# Substitutions in a minibinder against a thioredoxin family protein

The target was a thioredoxin family protein from Pseudomonadota, possibly a single domain of the full protein.

Target sequence: MTTRGWIGATVLMLAGAGLALGWLSSRPSAARDLMLLYVGAEDCAPCRSWQGTEAMTFRASPEFARIVYREVKAPTLRDVLKDEYWPDDLRTYRDRLGRGAGVPLWLVIADERIVQQSFGESQWRNSVLPKIRSLIR

The starting design was a 91-residue minibinder: VIVIIHEIIQLILKRRIKSLLKQLKKQDGFYYLYDEDDEDDDYLYYYIDDMVKYYYPNSDNPIVKKLKKALKLKKISDIIFLIIVIIIIIA

Structure prediction before any mutation:
């Protein structure tokens, strides 16, 4: 009698543990949050143009409230990649830019992974903003 | 003769790639993070290739399509030349 009761209790505990682990595994990750990283320079005319126009519209937009927005800005284009302008937590993204990168640059980051990278003033409306909108749906 | 033909093909493609890059910069509005004026021509074409591959992967932009084609032709020309040289050496 005691052996059957013990086996029954053990089975119920294992079933309960299995359901708890399944529930924990199915919880949404906090990394569903999106980040937009802007990279630019003050001596870059297309960067200033975007900062003075589209960036203000974006900051007022509903999309801005749904994402984390970070900036890396330097006084000169030549200094943009220097450590003093890059917080430690963003340096992994700097390392992934490659030699073909330009400014103004946007990295759309989901779950600490770059899901969109684009540069050039015209690419904000053509590529970056549509990507952000698709991800917050 | 083969060397001269290859050099002419490379010169033509290099000029076309630089012209297309200039057009793209004017259209899209950007500066490279790396100083273009100080780079060796060989490094420049690697940077342009990296750009079109990772920043314009599925672009419908006609300038980008032409640039990808010119970069591909430049690479194919280099490969064909290398193969011809190897065949001559073996023979």
């Amino acid at each position: 009698m005691t052996t059957r009761g013990w086996i029954g209790a053990t089975v119920l505990m294992l079933a309960g543990a299995g359901l708890a682990l399944g529930w924990l595994s199915s919880r949404p990750s906090a990394a569903r949050d999106l980040m937009l990283l802007y990279v630019g320079a003050e001596d870059c005319a297309p960067c200033r143009s975007w900062q003075g126009t589209e960036a203000m519209t974006f900051r007022a937009s509903p999309e801005f409230a749904r994402i984390v927005y970070r900036e890396v800005k330097a006084p000169t284009l030549r200094d943009v990649l220097k450590d003093e302008y890059w917080p430690d937590d963003l340096r992994t993204y700097r390392d992934r830019l490659g030699r073909g990168a330009g400014v103004p640059l946007w990295l759309v980051i989901a779950d600490e992974r770059i899901v969109q990278q684009s540069f050039g003033e015209s690419q904000w409306r053509n590529s970056v903003l549509p990507k952000i909108r698709s991800l917050i749906r | 003769v083969i060397v001269i033909i290859h050099e002419i093909i490379q010169l033509i493609l290099k000029r076309r790639i630089k012209s297309l890059l200039k057009q793209l910069k004017k259209q899209d509005g950007f500066y490279y993070l790396y100083d273009e004026d100080d780079e060796d021509d060989d490094y420049l074409y690697y940077y342009i290739d990296d750009m079109v591959k990772y920043y314009y992967p599925n672009s419908d932009n006609p300038i980008v399509k032409k640039l990808k084609k010119a970069l591909k032709l430049k690479k194919i020309s280099d490969i064909i030349f290398l193969i011809i040289v190897i065949i001559i050496i073996i023979a």

The site on the target included a nonpolar patch around C44, P46, L77, V80 and L81, the glycine-rich stretch from L97 to L105, and the segment from Q117 to Q123. The binder faced it with the end of its first helix, the following loop and its second helix.

All structures and changes in binding described here were computed, and none was measured. Each candidate was made from and compared with the parent, the best design up to that point.

## Candidate 1: Y32L and Y54W

Together, Y32L and Y54W were predicted to stabilize the complex. In the binder's loop, Y32 had rested against target G100, whereas leucine met target F119, an aromatic partner suited to its nonpolar side chain. Binder L33 also gained contact with target L81. In the second helix, position 54 kept its backbone hydrogen bond to target Q117. Both substitutions were carried forward.

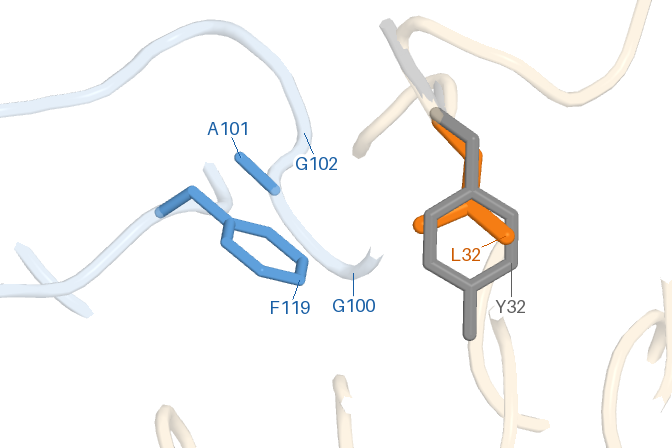
Y32L is shown near target G100, A101, G102 and F119, with the old side chain gray, the new one orange and target residues blue. Only one of the repeated predictions is pictured each time, with dashes for its possible hydrogen bonds; the discussion ignores those that don't recur across predictions.

## Candidate 2: W54Y

Restoring tyrosine with W54Y left predicted affinity about the same. Either residue bonded to target Q117 through its backbone, which needs no particular ring. Because this reversal cost nothing evident, Y32L was the likely source of the earlier gain. The parent kept W54.

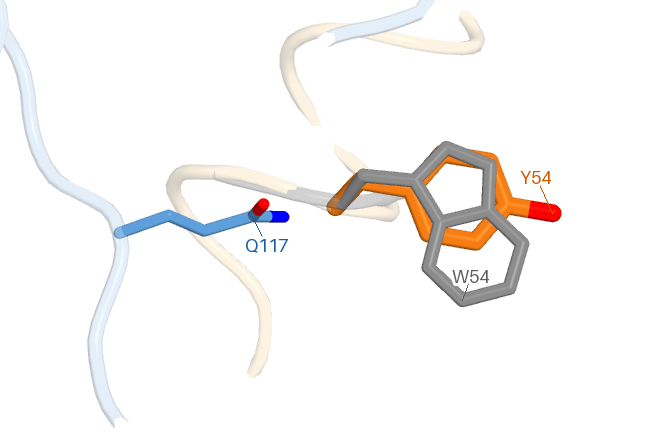
W54Y is shown with target Q117.

## Candidate 3: Y46E

Y46E came out level with the parent in the prediction. Y46, in the binder's second helix, had made no lasting contact, while glutamate formed a salt bridge with target R99. Binder Y47 gained a hydrogen bond to the backbone of target A101, but binder Y34 left target L81 and R99. These changes may have offset one another, and the substitution was not kept.

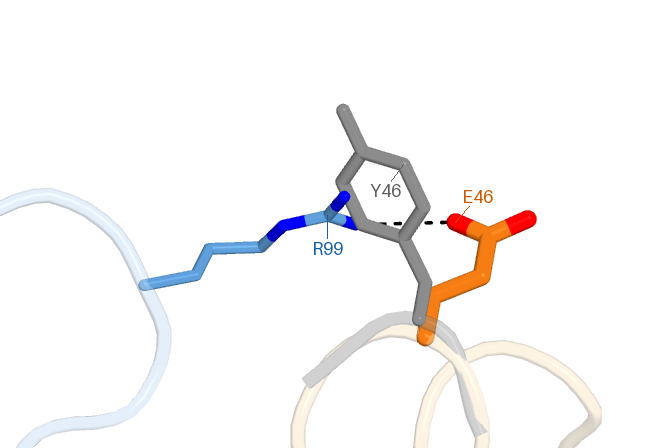
Y46E is shown with target R99.

## Candidate 4: V1G

With V1G, the modelled interaction got stronger. Neither valine nor glycine at the binder's N-terminus touched the target consistently, so the contacts did not explain the gain. G1 joined L32 and W54 in the new parent.

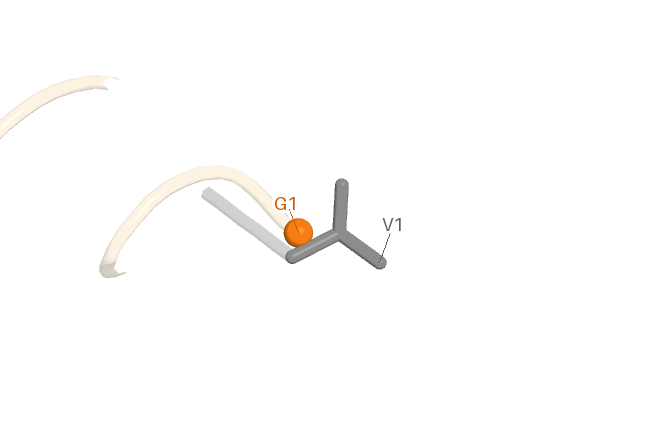
V1G is shown with no target residue close enough to be drawn.

## Candidate 5: Y55V

Predicted affinity decreased sharply with Y55V. From the binder's second helix, Y55 had lain against target G100, A101, L105, Q117 and F119 and hydrogen-bonded to the backbone of target L97. Valine reached only F119. Binder W54 also lost its bond to Q117, and binder Y56 its contact with F119. A short, branched side chain apparently could not fill the space the ring had occupied, and Y55 stayed.

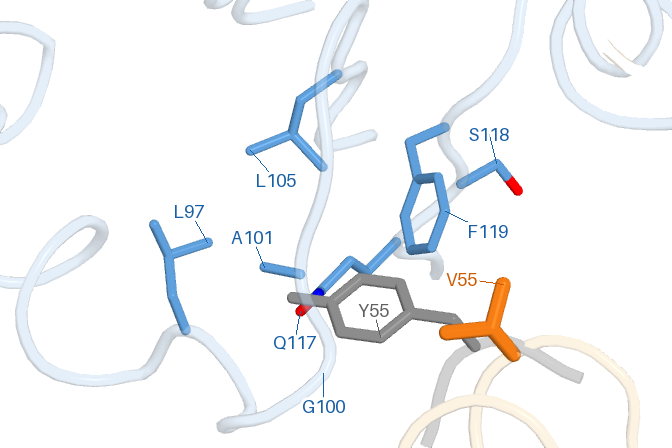
Y55V is shown among target L97, G100, A101, L105, Q117, S118 and F119.

## Candidate 6: Y31Q and Y55F

Y31Q with Y55F was neither superior nor inferior by the score. In the binder's loop, glutamine preserved the tyrosine's contacts with target C44, P46 and L77, along with the backbone pairing to target V103. F55 lost target L105 and the hydrogen bond to L97 but still covered G100, A101, Q117 and F119.

Elsewhere, binder D35 gained a salt bridge with target R78, and binder Y34 again lost its contacts. Allowing for such compensation, the result suggested that neither the ring at 31 nor the hydroxyl at 55 was essential. The parent was retained.

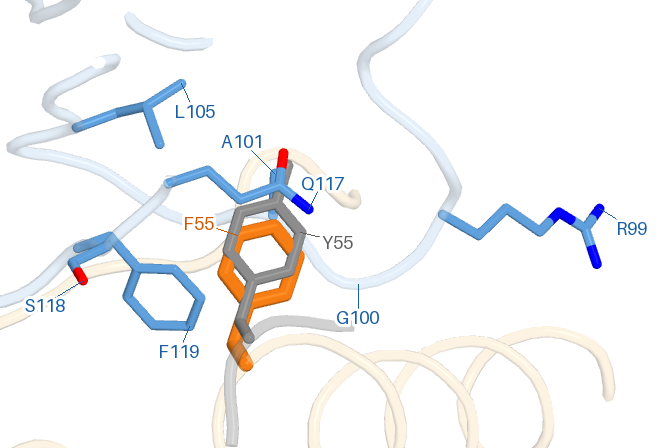
Y55F is shown among target R99, G100, A101, L105, Q117, S118 and F119.

## Candidate 7: Y46E and Y55F

Combining Y46E and Y55F made no appreciable difference to predicted affinity. Binder E46 again paired with target R99, while F55 touched target L97, G100, A101, Q117 and F119 without the tyrosine's hydrogen bond. Since Y46E alone had been neutral, this supported the inference that the ring at 55 mattered more than its hydroxyl. Neither substitution was adopted.

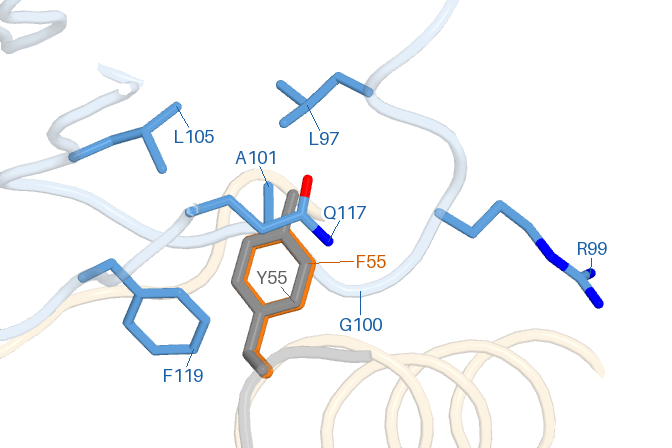
Y55F is shown among target L97, R99, G100, A101, L105, Q117 and F119.

## Candidate 8: Y46W and M51E

The candidate carrying Y46W and M51E came out far behind in the prediction. In the parent's second helix, M51 had nestled against target G100 and F119, while Y46 had no regular partner. The new binder could not be placed reliably, so its contacts were unknown. A charge against that nonpolar surface was a plausible cause, but the bulky tryptophan could not be excluded. Both were discarded.

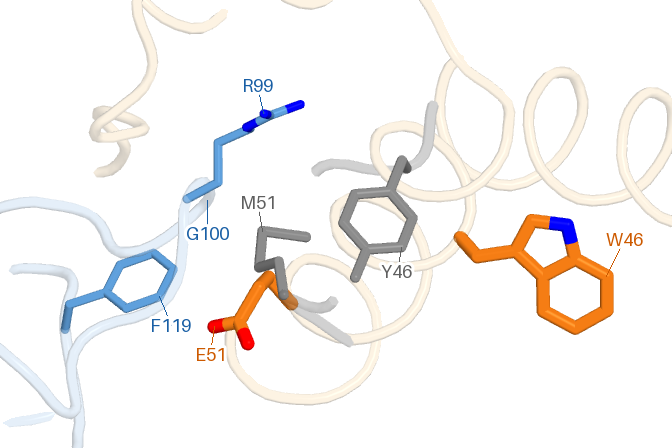
M51E and Y46W are shown near target R99, G100 and F119.

## Candidate 9: Y46D and D50S

The modelled interaction held steady with Y46D and D50S. Binder D46 only grazed target R99. D50, in the same helix, had hydrogen-bonded to the backbone of target R99 and G100, whereas serine simply leaned against R99. Binder W54 lost its bond to target Q117, and binder Y47 gained one to the backbone of target A101. These polar contacts seemed exchangeable, and the parent was unchanged.

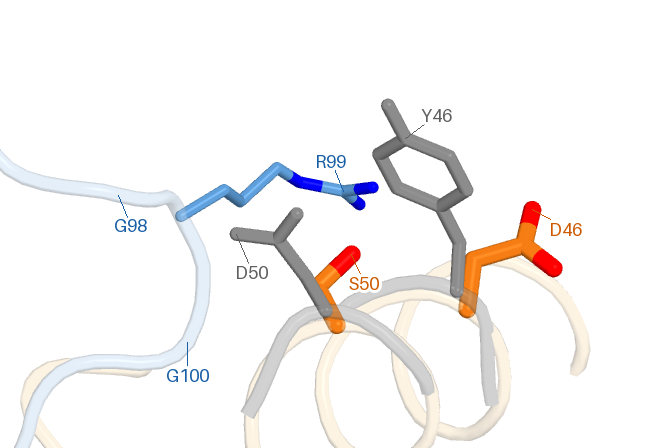
D50S and Y46D are shown near target G98, R99 and G100.

## Candidate 10: F30W and Y56F

F30W and Y56F together were predicted to destabilize the complex greatly. Both sat in binder loops. W30 touched target F119 and G120 as phenylalanine had, and F56 kept target F119 while adding Q123. The contacts therefore offered no clear explanation. The larger indole may have fitted poorly, or the hydroxyl at 56 may have mattered, but neither substitution was tested alone. The pair was dropped.

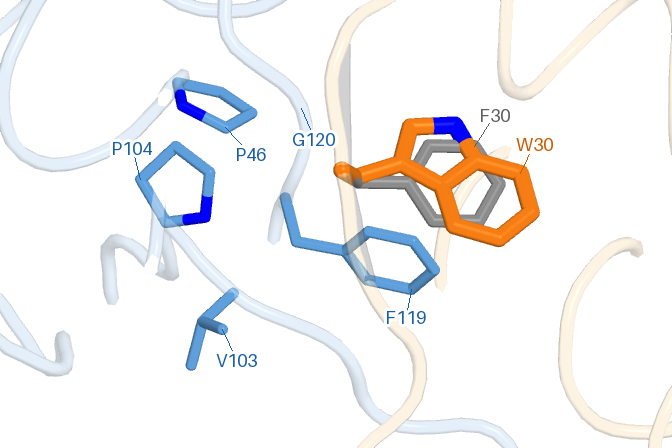
F30W is shown among target P46, V103, P104, F119 and G120.

## Candidate 11: Y31W

Y31W was far inferior by the score. Tryptophan gave up the contacts with target C44, P46 and L77 and the backbone pairing with V103, instead touching target G100 and bonding to the backbone of R99. The binder settled in a different position, losing the backbone pairings of its D28 with target S122 and its G29 with target E121. Given that glutamine had been tolerated, the indole was probably too bulky for this spot. Y31 was kept.

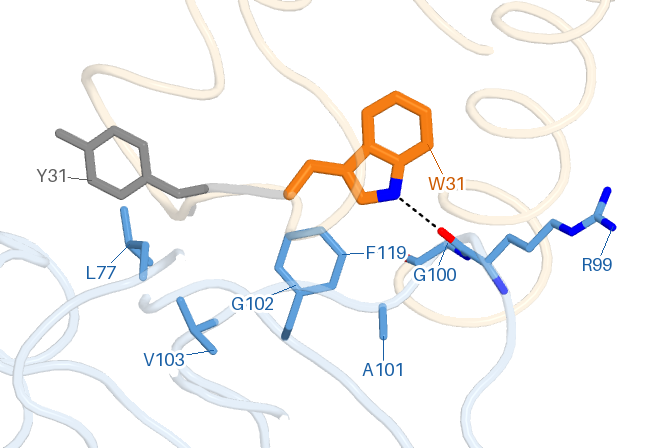
Y31W is shown with target L77, R99, G100, A101, G102, V103 and F119.

## Candidate 12: W54N

Predicted affinity was essentially unchanged by W54N. Asparagine maintained the backbone hydrogen bond to target Q117, as tyrosine and tryptophan had. Such different side chains behaving alike suggested that binder position 54 contributed mainly through its main chain. W54 remained in the parent.

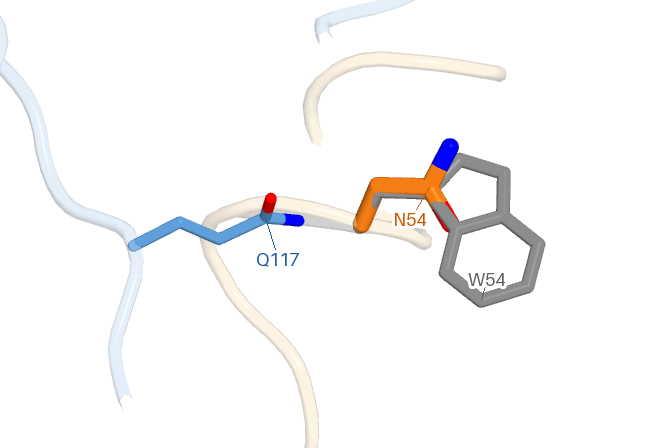
W54N is shown with target Q117.

## Candidate 13: F30E and Y55L

With F30E and Y55L, the modelled interaction got much weaker. The binder moved on the target: E30 left target F119 and G120, met L77 and took up the backbone pairing with V103 that binder Y31 had made in the parent. L55 kept only target G100 and F119, and the backbone pairings of binder D28 with target S122 and binder G29 with target E121 broke. Losing either ring could have been responsible, and neither substitution was carried forward.

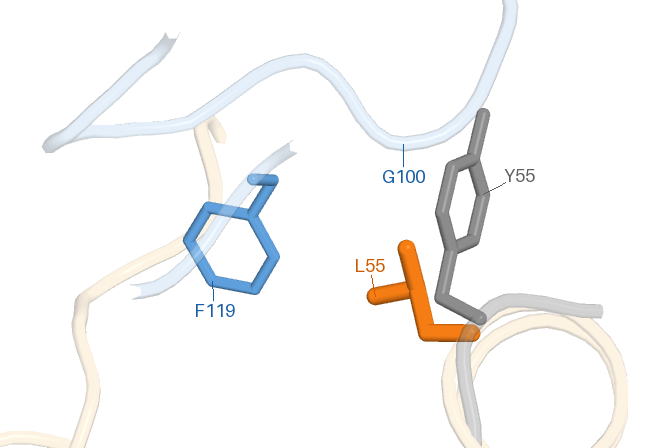
Y55L is shown near target G100 and F119, with the old binder laid onto the new pose.

## Candidate 14: D50E and M51F

Predicted affinity fell steeply with D50E and M51F. Binder E50 formed a salt bridge with target R99 but lost the aspartate's hydrogen bonds to the target backbone. Binder F51 kept target F119 and lost G100. Serine at 50 had also lacked those bonds without evident cost, so their loss alone seemed an insufficient explanation. The larger side chains may have held the helix away from G100, although their separate effects were unresolved. The parent was retained.

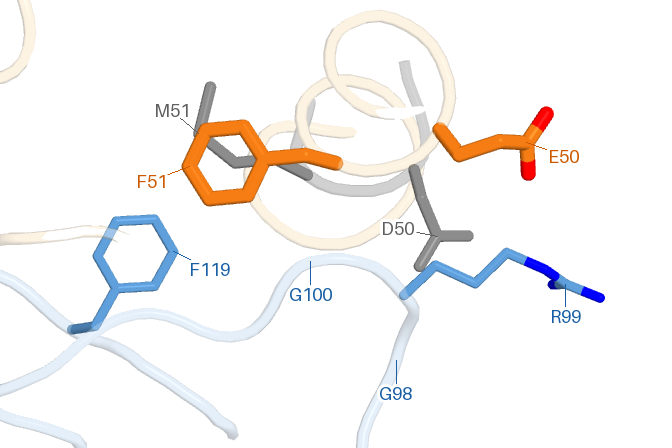
M51F and D50E are shown near target G98, R99, G100 and F119.

## Candidate 15: D42E

D42E tied with the parent in the prediction. Neither acid at this position in the binder's second helix had a persistent target partner. A salt bridge appeared between binder D50 and target R99, again without a net benefit, and the substitution was not kept.

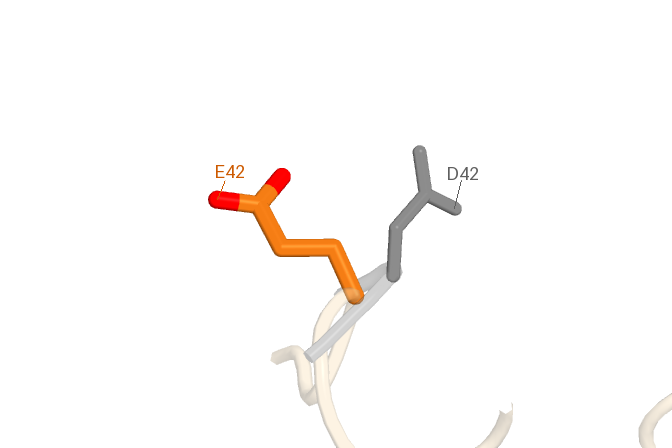
D42E is shown with no target residue close enough to be drawn.

## Candidate 16: F30H

F30H was predicted to destabilize the complex. Histidine still touched target F119 and G120, but binder Y56 lost F119 and binder Y34 lost target R99. Binder D50 gained a salt bridge with R99. The smaller, more polar ring probably matched this nonpolar surface less well than phenylalanine, which stayed.

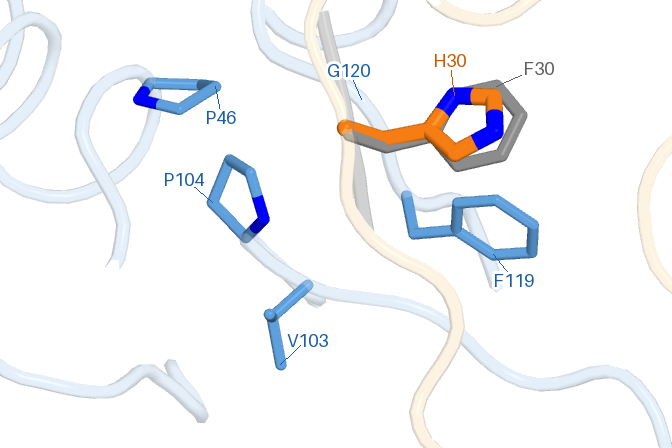
F30H is shown among target P46, V103, P104, F119 and G120.

## The final design and what the target favored

The best design was candidate 4, carrying V1G, Y32L and Y54W. It came out far ahead of the starting design in the prediction, and its interface was modelled with confidence.

Final sequence: GIVIIHEIIQLILKRRIKSLLKQLKKQDGFYLLYDEDDEDDDYLYYYIDDMVKWYYPNSDNPIVKKLKKALKLKKISDIIFLIIVIIIIIA

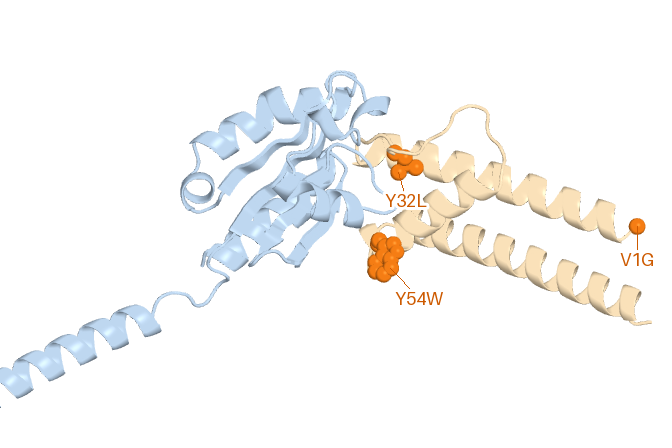
The final complex is shown with the target pale blue, the binder pale orange and the side chains that differ from the start as orange spheres.

The predictions favored a binder loop paired backbone to backbone with the target: D28 with E121 and S122, G29 with E121, Y31 with V103 and L33 with A101. Binder L33 also supplied a nonpolar side chain to target V80, L81 and V103, though it was never varied.

Around target F119 and G100, the preference was for nonpolar side chains of fitting size. That meant phenylalanine at binder position 30, leucine at 32 and tyrosine or phenylalanine at 55. Methionine at 51 and tyrosine at 56 were the safer choices, although each was only replaced alongside another substitution. Position 31 accepted tyrosine or, in a paired test, glutamine. Position 54 was permissive, and glycine at 1 was favored for reasons the contacts did not reveal.

The predictions argued against tryptophan at 31, valine at 55 and histidine at 30, and against the pairs Y46W with M51E, F30W with Y56F, F30E with Y55L, and D50E with M51F. Added salt bridges to target R99 never came with a predicted gain. Preserving the loop's backbone pairing and the close fit around F119 appeared to matter more.